# An antibody Fv against a DUF86 domain-containing protein

A histidine sits in a short loop at one end of a largely helical site on our target, a DUF86 domain-containing protein. Beyond it runs a hydrophobic patch bordered by acidic side chains.

Target: MSRHTELRLLDMLDAIERIFSYAKGMRYNNFLTDRKTQDAIVRNIEIIGEAARGIPKTFRVDNPQIPWDEIIGMRNIIVHHYFGILLDVVWDIVKKELPKLKKQIKSIIKVN

Starting Fv: VH: QVQLKESGPGLVAPSQSLSITCTVSGFSGWSSGDNWVRQPPGKGLEWLGMISSTDITFYNSALKSRLSISKDNSKSQVFLKMNSLHTDDTARYYCAREKGFALKYWGQGTTLTVSS VL: DIQMTQSPASLSASVGETVTITCRASGNVGDFLAWYQQKQGKSPQLLVYYADELADGVPSRFSGSGSGTQYSLKINSLQPEDFGSYYCQHLFRRPLTFGGGTKLEIK

Computed backbone of the complex, before any changes:
């Protein structure tokens, strides 16, 4: 694993940890009315997508357990249509997908 | 690949309740949730509701008082329940999985006839 | 709730013609708009998402366009397999309402 690829994976982990910090102790109904937290989380999802885009395609093919296309694609959709984002989709990402992604990235870094 | 299959009772009397099951298999990647859509004979598509991967539910505003959506993750099943059936509820009922801001994966549908 | 008004409700056309189906939203849907094709007796199939992105395997004779509250599906050079029903749907916020549909018939 190149140093460049390792740095992109660490950027993803840092953004995930920021999202967890912002959402700590928050319920869905609180999230729906907290525009500042929404904006901060969406920005960090964008950062995750940017970092994933910077990882070589050969590395992504070798690690198919991570849904690279969805991560990169979500960044593009969220960036272009910030107003009107389906907040339940953002919530599902934060509560369900990011904890799994964090474990997957840590496992990749530990092995390499 | 993601596959969805609906199963339901086929024929039900008015005033009774409907229960339809959607079995989902072959899931990959991120998912926004599972949706229910119906289509009366010769008519268009009507969105009924959905359940997200974190158990958040949304319903068609006109039908909300009669609808309930739930799931059993251990069996990869999503359930639609509708109370107080009318003959107007006669339709083909579909489940569909939302991905990428579209209903990307559809079941074949199951027909419900409400008749005495 | 955002309502979708689709037109025309029915359309007759010949193979080789170009047709356009339109969809108007009662409020801005931010390009979160999908088009579906439904052939007789079959489930709907995704054609277009995000207003103008073709789903995988969809022929390039299909195209989506529009923004805000006005959207169109264009089918160039109709083929026999294109006859059936077409629906728009917004995915801007729940409930995710459909247009009333357009039945495309051979003339």
């Amino acid at each position: 694993m190149s140093r460049h690829t390792e740095l992109r994976l660490l950027d993803m982990l840092d953004a995930i940890e920021r999202i967890f910090s912002y959402a700590k102790g928050m319920r869905y109904n609180n999230f729906l009315t907290d525009r500042k937290t929404q904006d901060a989380i969406v920005r960090n999802i964008e950062i995750i997508g940017e970092a994933a885009r910077g990882i070589p395609k050969t590395f992504r093919v070798d690690n198919p357990q991570i849904p690279w296309d969805e991560i990169i694609g979500m960044r593009n959709i969220i960036v272009h249509h910030y107003f009107g984002i389906l907040l339940d989709v953002v919530w599902d990402i934060v509560k369900k997908e990011l904890p799994k992604l964090k474990k997957q990235i840590k496992s990749i870094i530990k092995v390499n | 690949q993601v596959q969805l299959k609906e199963s339901g009772p086929g024929l039900v009397a008015p005033s009774q309740s409907l229960s339809i099951t959607c079995t989902v298999s072959g899931f990959s990647g991120w998912s926004s949730g599972d949706n229910w859509v119906r289509q009366p004979p010769g008519k268009g598509l009507e969105w009924l509701g959905m359940i997200s991967s974190t158990d958040i539910t949304f319903y068609n505003s006109a039908l909300k008082s009669r609808l309930s959506i739930s799931k059993d993750n251990s069996k990869s099943q999503v359930f639609l329940k509708m109370n107080s059936l009318h003959t107007d509820d006669t339709a083909r009922y579909y489940c569909a999985r939302e991905k990428g801001f579209a209903l990307k994966y559809w079941g074949q549908g199951t027909t419900l006839t409400v008749s005495s | 709730d955002i309502q979708m008004t689709q037109s025309p409700a029915s359309l007759s056309a010949s193979v080789g013609e170009t047709v356009t189906i339109t969809c108007r939203a009662s409020g801005n849907v931010g390009d979160f708009l999908a088009w579906y094709q439904q052939k007789q007796g079959k489930s709907p199939q995704l054609l277009v998402y995000y207003a103008d992105e073709l789903a995988d395997g969809v022929p390039s004779r299909f195209s989506g366009s529009g923004s805000g509250t006005q959207y169109s599906l264009k089918i160039n050079s109709l083929q026999p397999e294109d006859f059936g029903s077409y629906y728009c749907q917004h995915l801007f916020r729940r409930p995710l309402t459909f247009g009333g549909g357009t039945k495309l018939e051979i003339k």

Every structure and outcome here comes from prediction, with no experiment behind it. Numbering is sequential along each chain rather than by an antibody scheme. Binder residues are marked heavy-chain or light-chain, and all others belong to the target. Each step makes one swap in the working design, the best so far, and is judged against it.

## Heavy-chain CDR-H1 and CDR-H2

Heavy-chain Ser52 hydrogen-bonds to Asp92. What happens when S52T adds a methyl group?

Result: Predicted affinity decreases sharply. The model cannot place the antibody reliably, perhaps because the branched side chain crowds this bond.

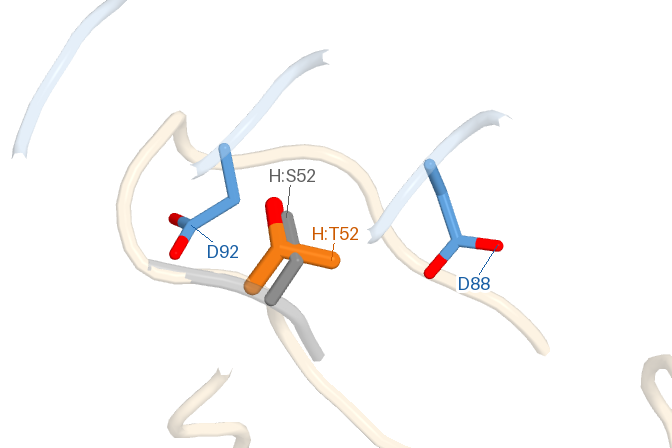
Heavy-chain S52T near Asp88 and Asp92, with the old side chain gray, the new one orange and target residues blue. These views use one predicted model apiece and draw its polar contacts as dashes; the text goes by what most predictions agree on, which may be fewer bonds.

Heavy-chain Trp30 lies against Pro67, Ile71, Met74, Ile93 and Glu97, hydrogen-bonding to the last. How does W30F fare?

Result: The swap is predicted to weaken binding. Phenylalanine reaches Glu70 but loses Ile71, Ile93 and the hydrogen bond, suggesting that it covers the patch less well.

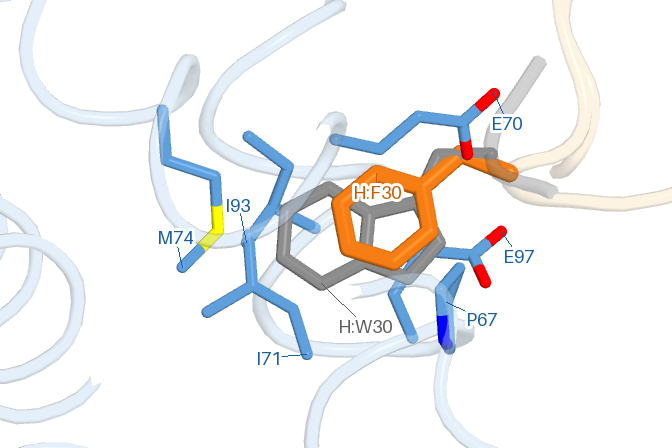
Heavy-chain W30F among Pro67, Glu70, Ile71, Met74, Ile93 and Glu97.

Heavy-chain Ser53 only grazes Asp92 and Lys96. What does S53L do?

Result: The modelled interface improves, and the swap joins the working design. Leucine rests against both residues, and a backbone hydrogen bond forms with Asp92. Its extra carbons probably suit the aliphatic stem of the lysine.

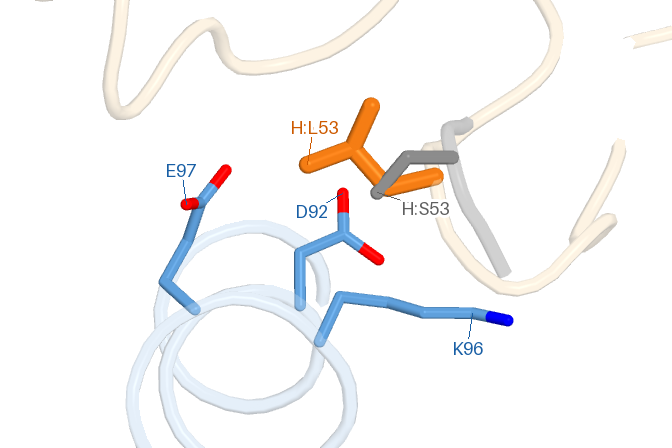
Heavy-chain S53L beside Asp92, Lys96 and Glu97.

## The light chain near His81 and Leu86

Light-chain Phe32 contacts Ile77, His81, Gly84 and Ile85. What follows when F32Y adds a hydroxyl?

Result: The design is far less likely to bind, by the model. No dependable pose emerges, possibly because the hydroxyl lacks room or a polar partner.

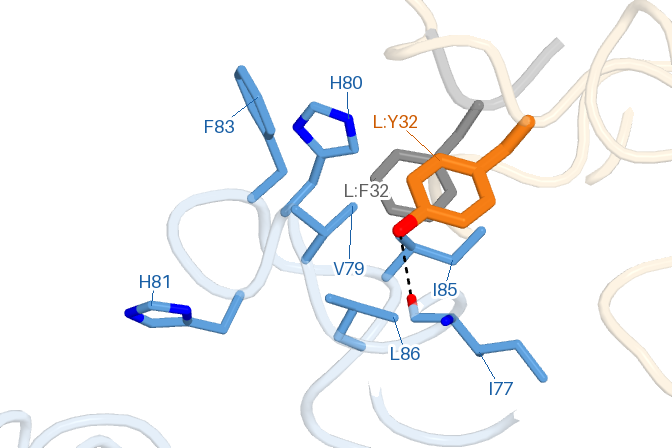
Light-chain F32Y near Ile77, His80, His81 and Ile85.

Light-chain Leu91 brushes Leu86. What comes of L91Y?

Result: The modelled interface deteriorates badly. Tyrosine still only brushes Leu86, while heavy-chain Phe101 and light-chain Phe32 lose Ile85, and light-chain Tyr50 loses Ile77. The ring may displace neighbouring loops.

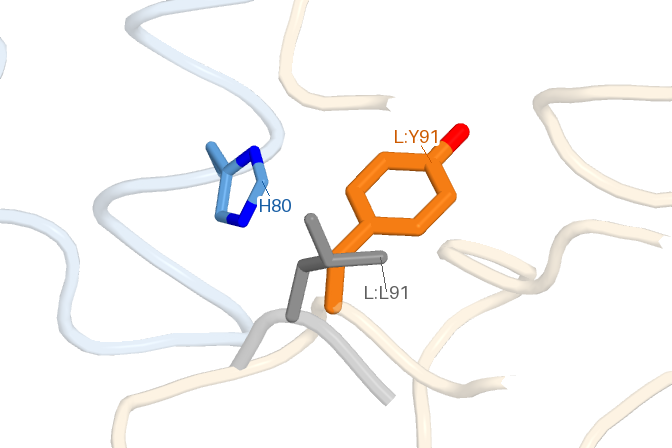
Light-chain L91Y with His80.

## The heavy chain along the helices

Heavy-chain Ser31 makes glancing contact with Glu97. What about S31L?

Result: It is predicted to impair binding. Leucine reaches Ile93, but heavy-chain Phe101 loses Ile85, and light-chain Phe32 loses Gly84 and Ile85. Bulk here may disturb the fit elsewhere.

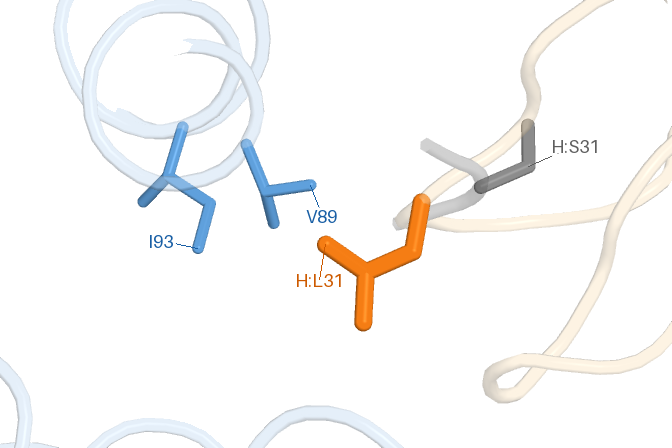
Heavy-chain S31L near Val89 and Ile93.

Heavy-chain Trp30 now touches Pro67, Glu70, Ile71, Ile93, Glu97 and Leu98. How does W30Y compare?

Result: Predicted affinity decreases steeply, and the binding geometry becomes uncertain. A smaller ring with a polar tip presumably suits this hydrophobic patch poorly.

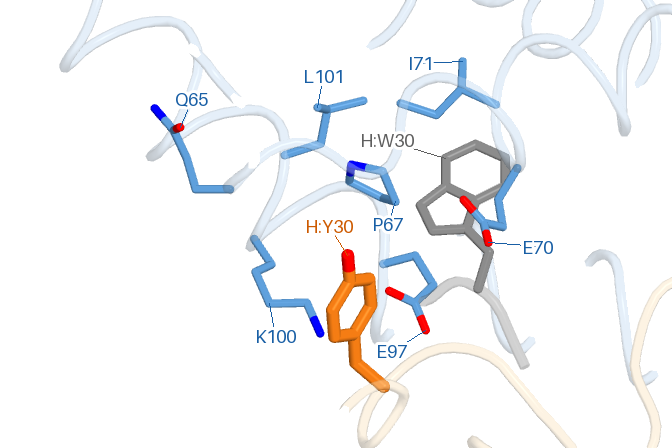
Heavy-chain W30Y, laid onto the earlier design's pose, near Pro67, Glu70, Ile71 and Glu97.

Heavy-chain Thr54 meets Trp91, Asp92, Lys95 and Lys96, with side-chain and backbone hydrogen bonds to Asp92. What does T54Y bring?

Result: It is predicted to weaken binding greatly. No trustworthy placement is found. Tyrosine's hydroxyl probably lies too far out to replace threonine's.

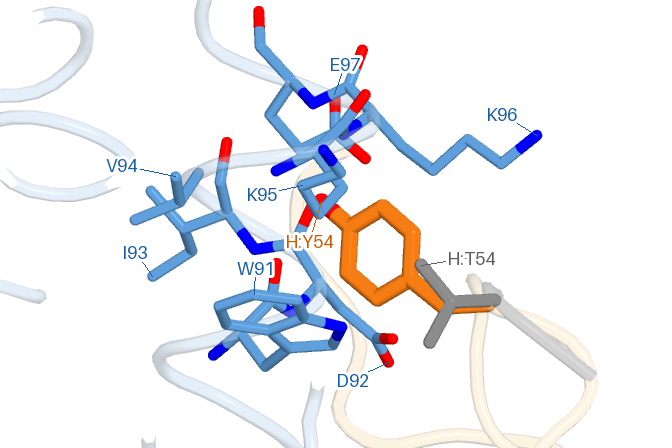
Heavy-chain T54Y, laid onto the earlier design's pose, near Trp91, Asp92, Lys95 and Lys96.

Heavy-chain Ser52 still bonds to Asp92. How does S52T behave with leucine next door?

Result: Binding is again far less likely, by the model, and the pose is unresolved. The difficulty seems to lie with threonine itself.

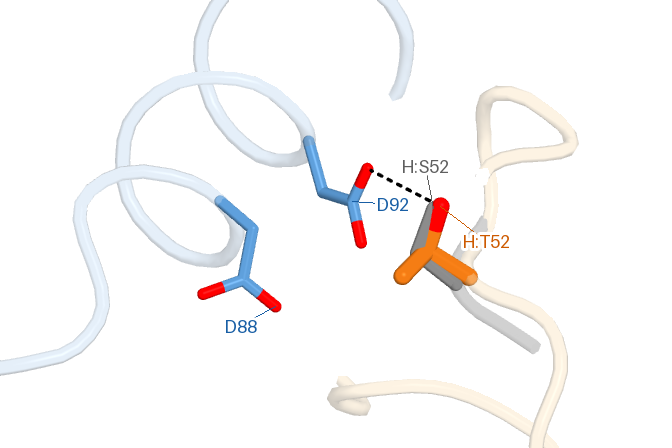
Heavy-chain S52T beside Asp88 and Asp92.

In CDR-H3, heavy-chain Gly100 has no consistent contact with the target. What does G100M change?

Result: Predicted affinity increases, and the working design takes up this swap alongside heavy-chain S53L. Methionine settles against Glu70, Gly73 and Met74, while heavy-chain Trp30 gains a backbone hydrogen bond to Glu97. The flexible side chain plausibly fills the space left open by Gly73.

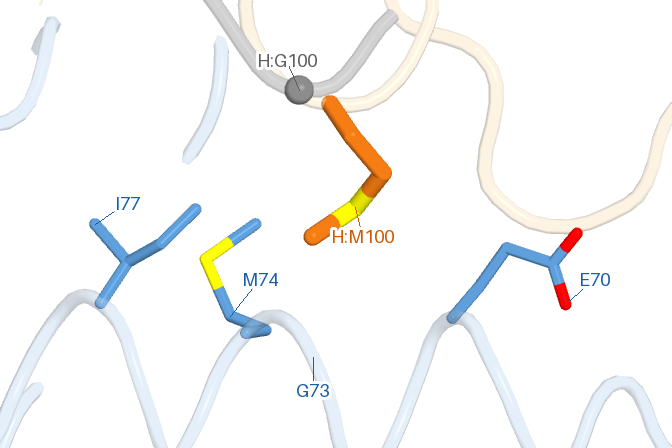
Heavy-chain G100M with Glu70, Gly73, Met74 and Ile77.

## CDR-L1 and CDR-H1

Light-chain Gly30 just reaches His81. What happens with G30F?

Result: The modelled interface deteriorates. The ring finds no lasting partner, and light-chain Asp31 and Tyr50 lose their packing against His81. The loop may depend on glycine's small size or flexibility.

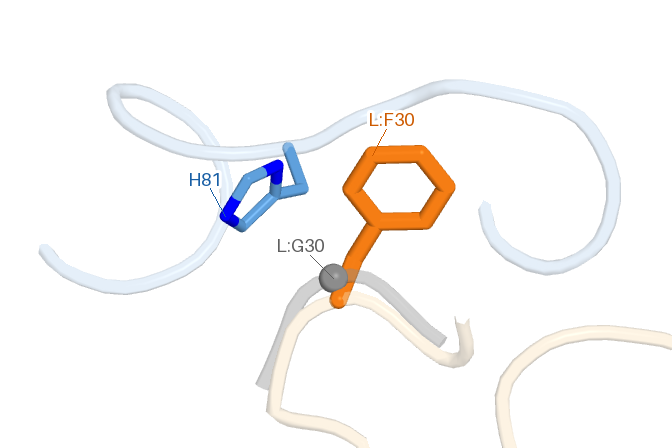
Light-chain G30F near His81.

Heavy-chain Ser31 still skims Glu97. How does S31L fare in the present working design?

Result: Predicted affinity decreases. Leucine also merely skims Glu97, and heavy-chain Trp30 loses its backbone bond to that residue. Again the cost appears indirect.

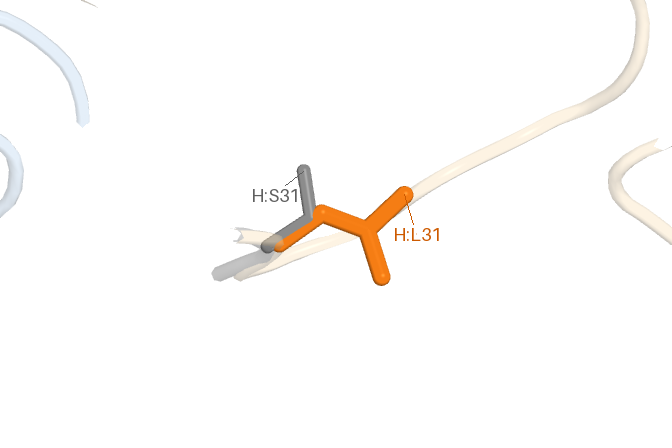
Heavy-chain S31L, with no target residue close enough to draw.

Heavy-chain Trp30 now spans Pro67, Glu70, Ile71, Met74, Ile93, Glu97 and Leu98. What does W30F do here?

Result: It is predicted to impair binding. The backbone bond shifts from Glu97 to Glu70, and Met74, Ile93 and Leu98 drop out of contact. A single ring seems too small to bridge the patch.

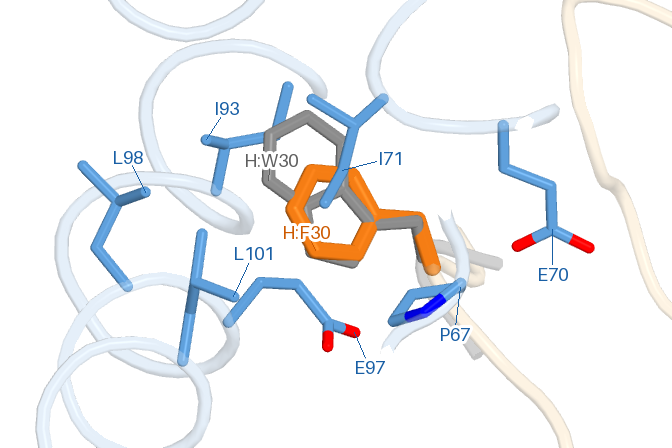
Heavy-chain W30F among Pro67, Glu70, Ile71, Ile93, Glu97 and Leu98.

## Light-chain CDR-L3

Light-chain Leu91 remains in faint contact with Leu86. What does L91Y do now?

Result: Predicted affinity decreases markedly. Tyrosine holds no stable contact, and the losses include heavy-chain Lys99's packing against Glu70 and light-chain Asp31's against His81. Despite some gains elsewhere, the ring again seems to unsettle other loops.

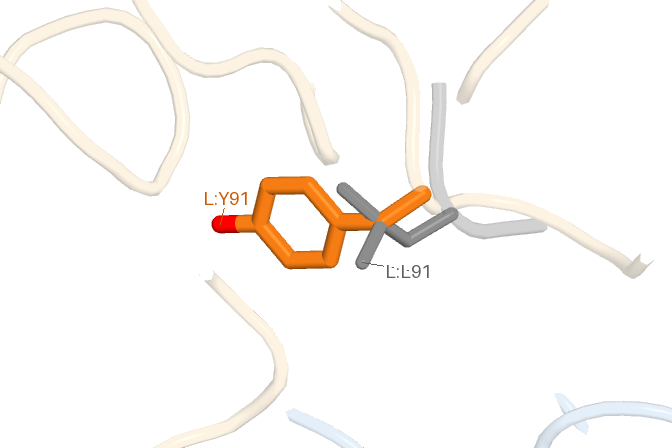
Light-chain L91Y, with no target residue near enough to show.

Light-chain Phe92 leans on Gly84. What if F92A removes the ring?

Result: Predicted binding is essentially unchanged, and the working design keeps phenylalanine. Alanine lightly touches Gly84 and Leu86, so the ring's closer packing appears dispensable. Heavy-chain Ser52 also loses its bond to Asp92, and the contacts do not explain why that is tolerated.

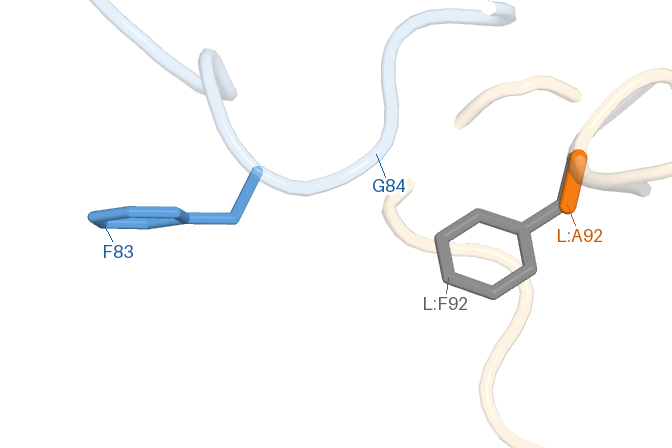
Light-chain F92A beside Phe83 and Gly84.

## Around Asp92, His81 and Glu97

Heavy-chain Leu53 lies against Asp92 and Lys96, with a backbone bond to Asp92. What is the effect of L53Y?

Result: The modelled interface deteriorates severely. Tyrosine keeps the backbone bond and Lys96 but stops packing against Asp92, while heavy-chain Ser52 and Trp30 lose their hydrogen bonds. The ring is probably too bulky for this loop's fit.

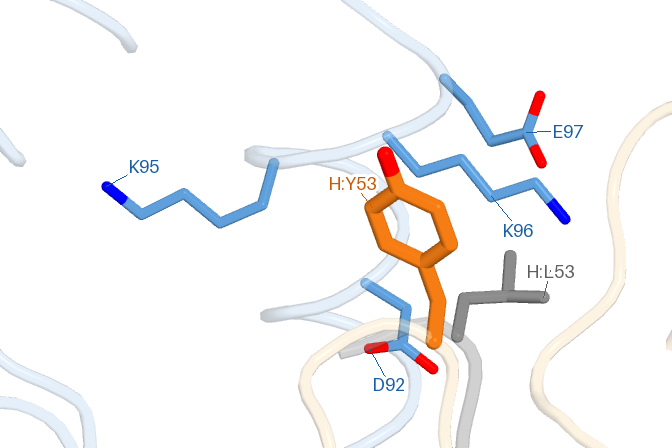
Heavy-chain L53Y near Asp92, Lys95, Lys96 and Glu97.

Light-chain Phe32 still sits among Ile77, His81, Gly84 and Ile85. How does a positive charge, F32K, fare?

Result: The swap is predicted to weaken binding substantially. Lysine loses Ile85 and only grazes the others, suggesting that this surface prefers a flat, nonpolar partner.

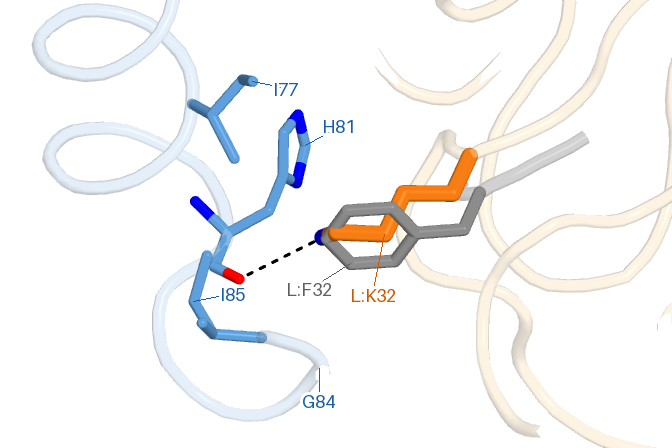
Light-chain F32K with Ile77, His81, Gly84 and Ile85.

Heavy-chain Trp30 touches acidic Glu70 and Glu97 as well as the hydrophobic patch. What does W30R make of them?

Result: The design is much less likely to bind, by the model. Arginine forms salt bridges with both glutamates but gives up the hydrophobic contacts. Charge pairing apparently cannot repay the lost packing.

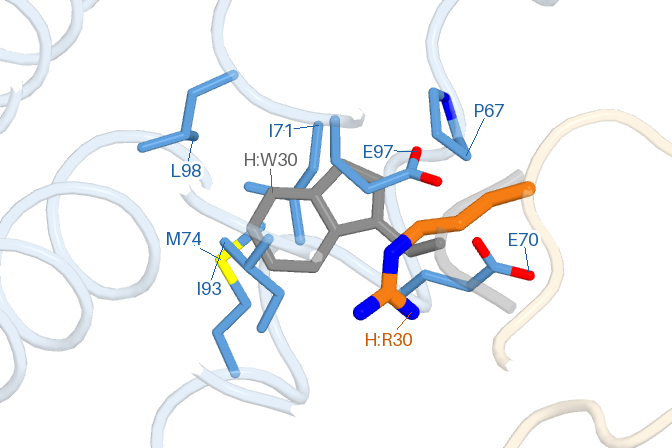
Heavy-chain W30R among Glu70, Ile71, Met74, Ile93 and Glu97.

## The whole interface

The best design carries heavy-chain S53L and G100M, and its modelled interface is far better than that of the starting Fv.

Final Fv: VH: QVQLKESGPGLVAPSQSLSITCTVSGFSGWSSGDNWVRQPPGKGLEWLGMISLTDITFYNSALKSRLSISKDNSKSQVFLKMNSLHTDDTARYYCAREKMFALKYWGQGTTLTVSS VL: DIQMTQSPASLSASVGETVTITCRASGNVGDFLAWYQQKQGKSPQLLVYYADELADGVPSRFSGSGSGTQYSLKINSLQPEDFGSYYCQHLFRRPLTFGGGTKLEIK

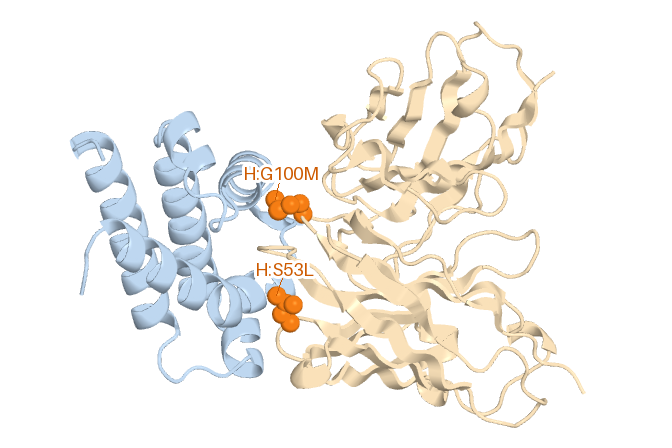
The final complex, with the target pale blue, the binder pale orange and the side chains changed from the start as orange spheres.

What does this target want? The predictions favor tryptophan at heavy-chain 30, across the patch around Ile71, Met74 and Ile93, and phenylalanine at light-chain 32, beside Ile77 and His81. At Asp92 they favor the small hydroxyl side chains of heavy-chain Ser52 and Thr54, with an aliphatic leucine between them. Over Gly73, they prefer methionine to glycine at heavy-chain 100.

Heavy-chain Phe101 adds hydrophobic packing, and salt bridges join heavy-chain Lys99 to Glu70 and light-chain Arg94 to Asp88, though no step tests these positions.

The predictions discourage smaller rings or arginine at heavy-chain 30, polar ends at light-chain 32, threonine at heavy-chain 52, and tyrosine at heavy-chain 53 or 54. They also disfavor the bulkier residues tried at heavy-chain 31 and light-chain 30 and 91. Added size is expected to help where it reaches the target and leaves the neighbouring contacts intact.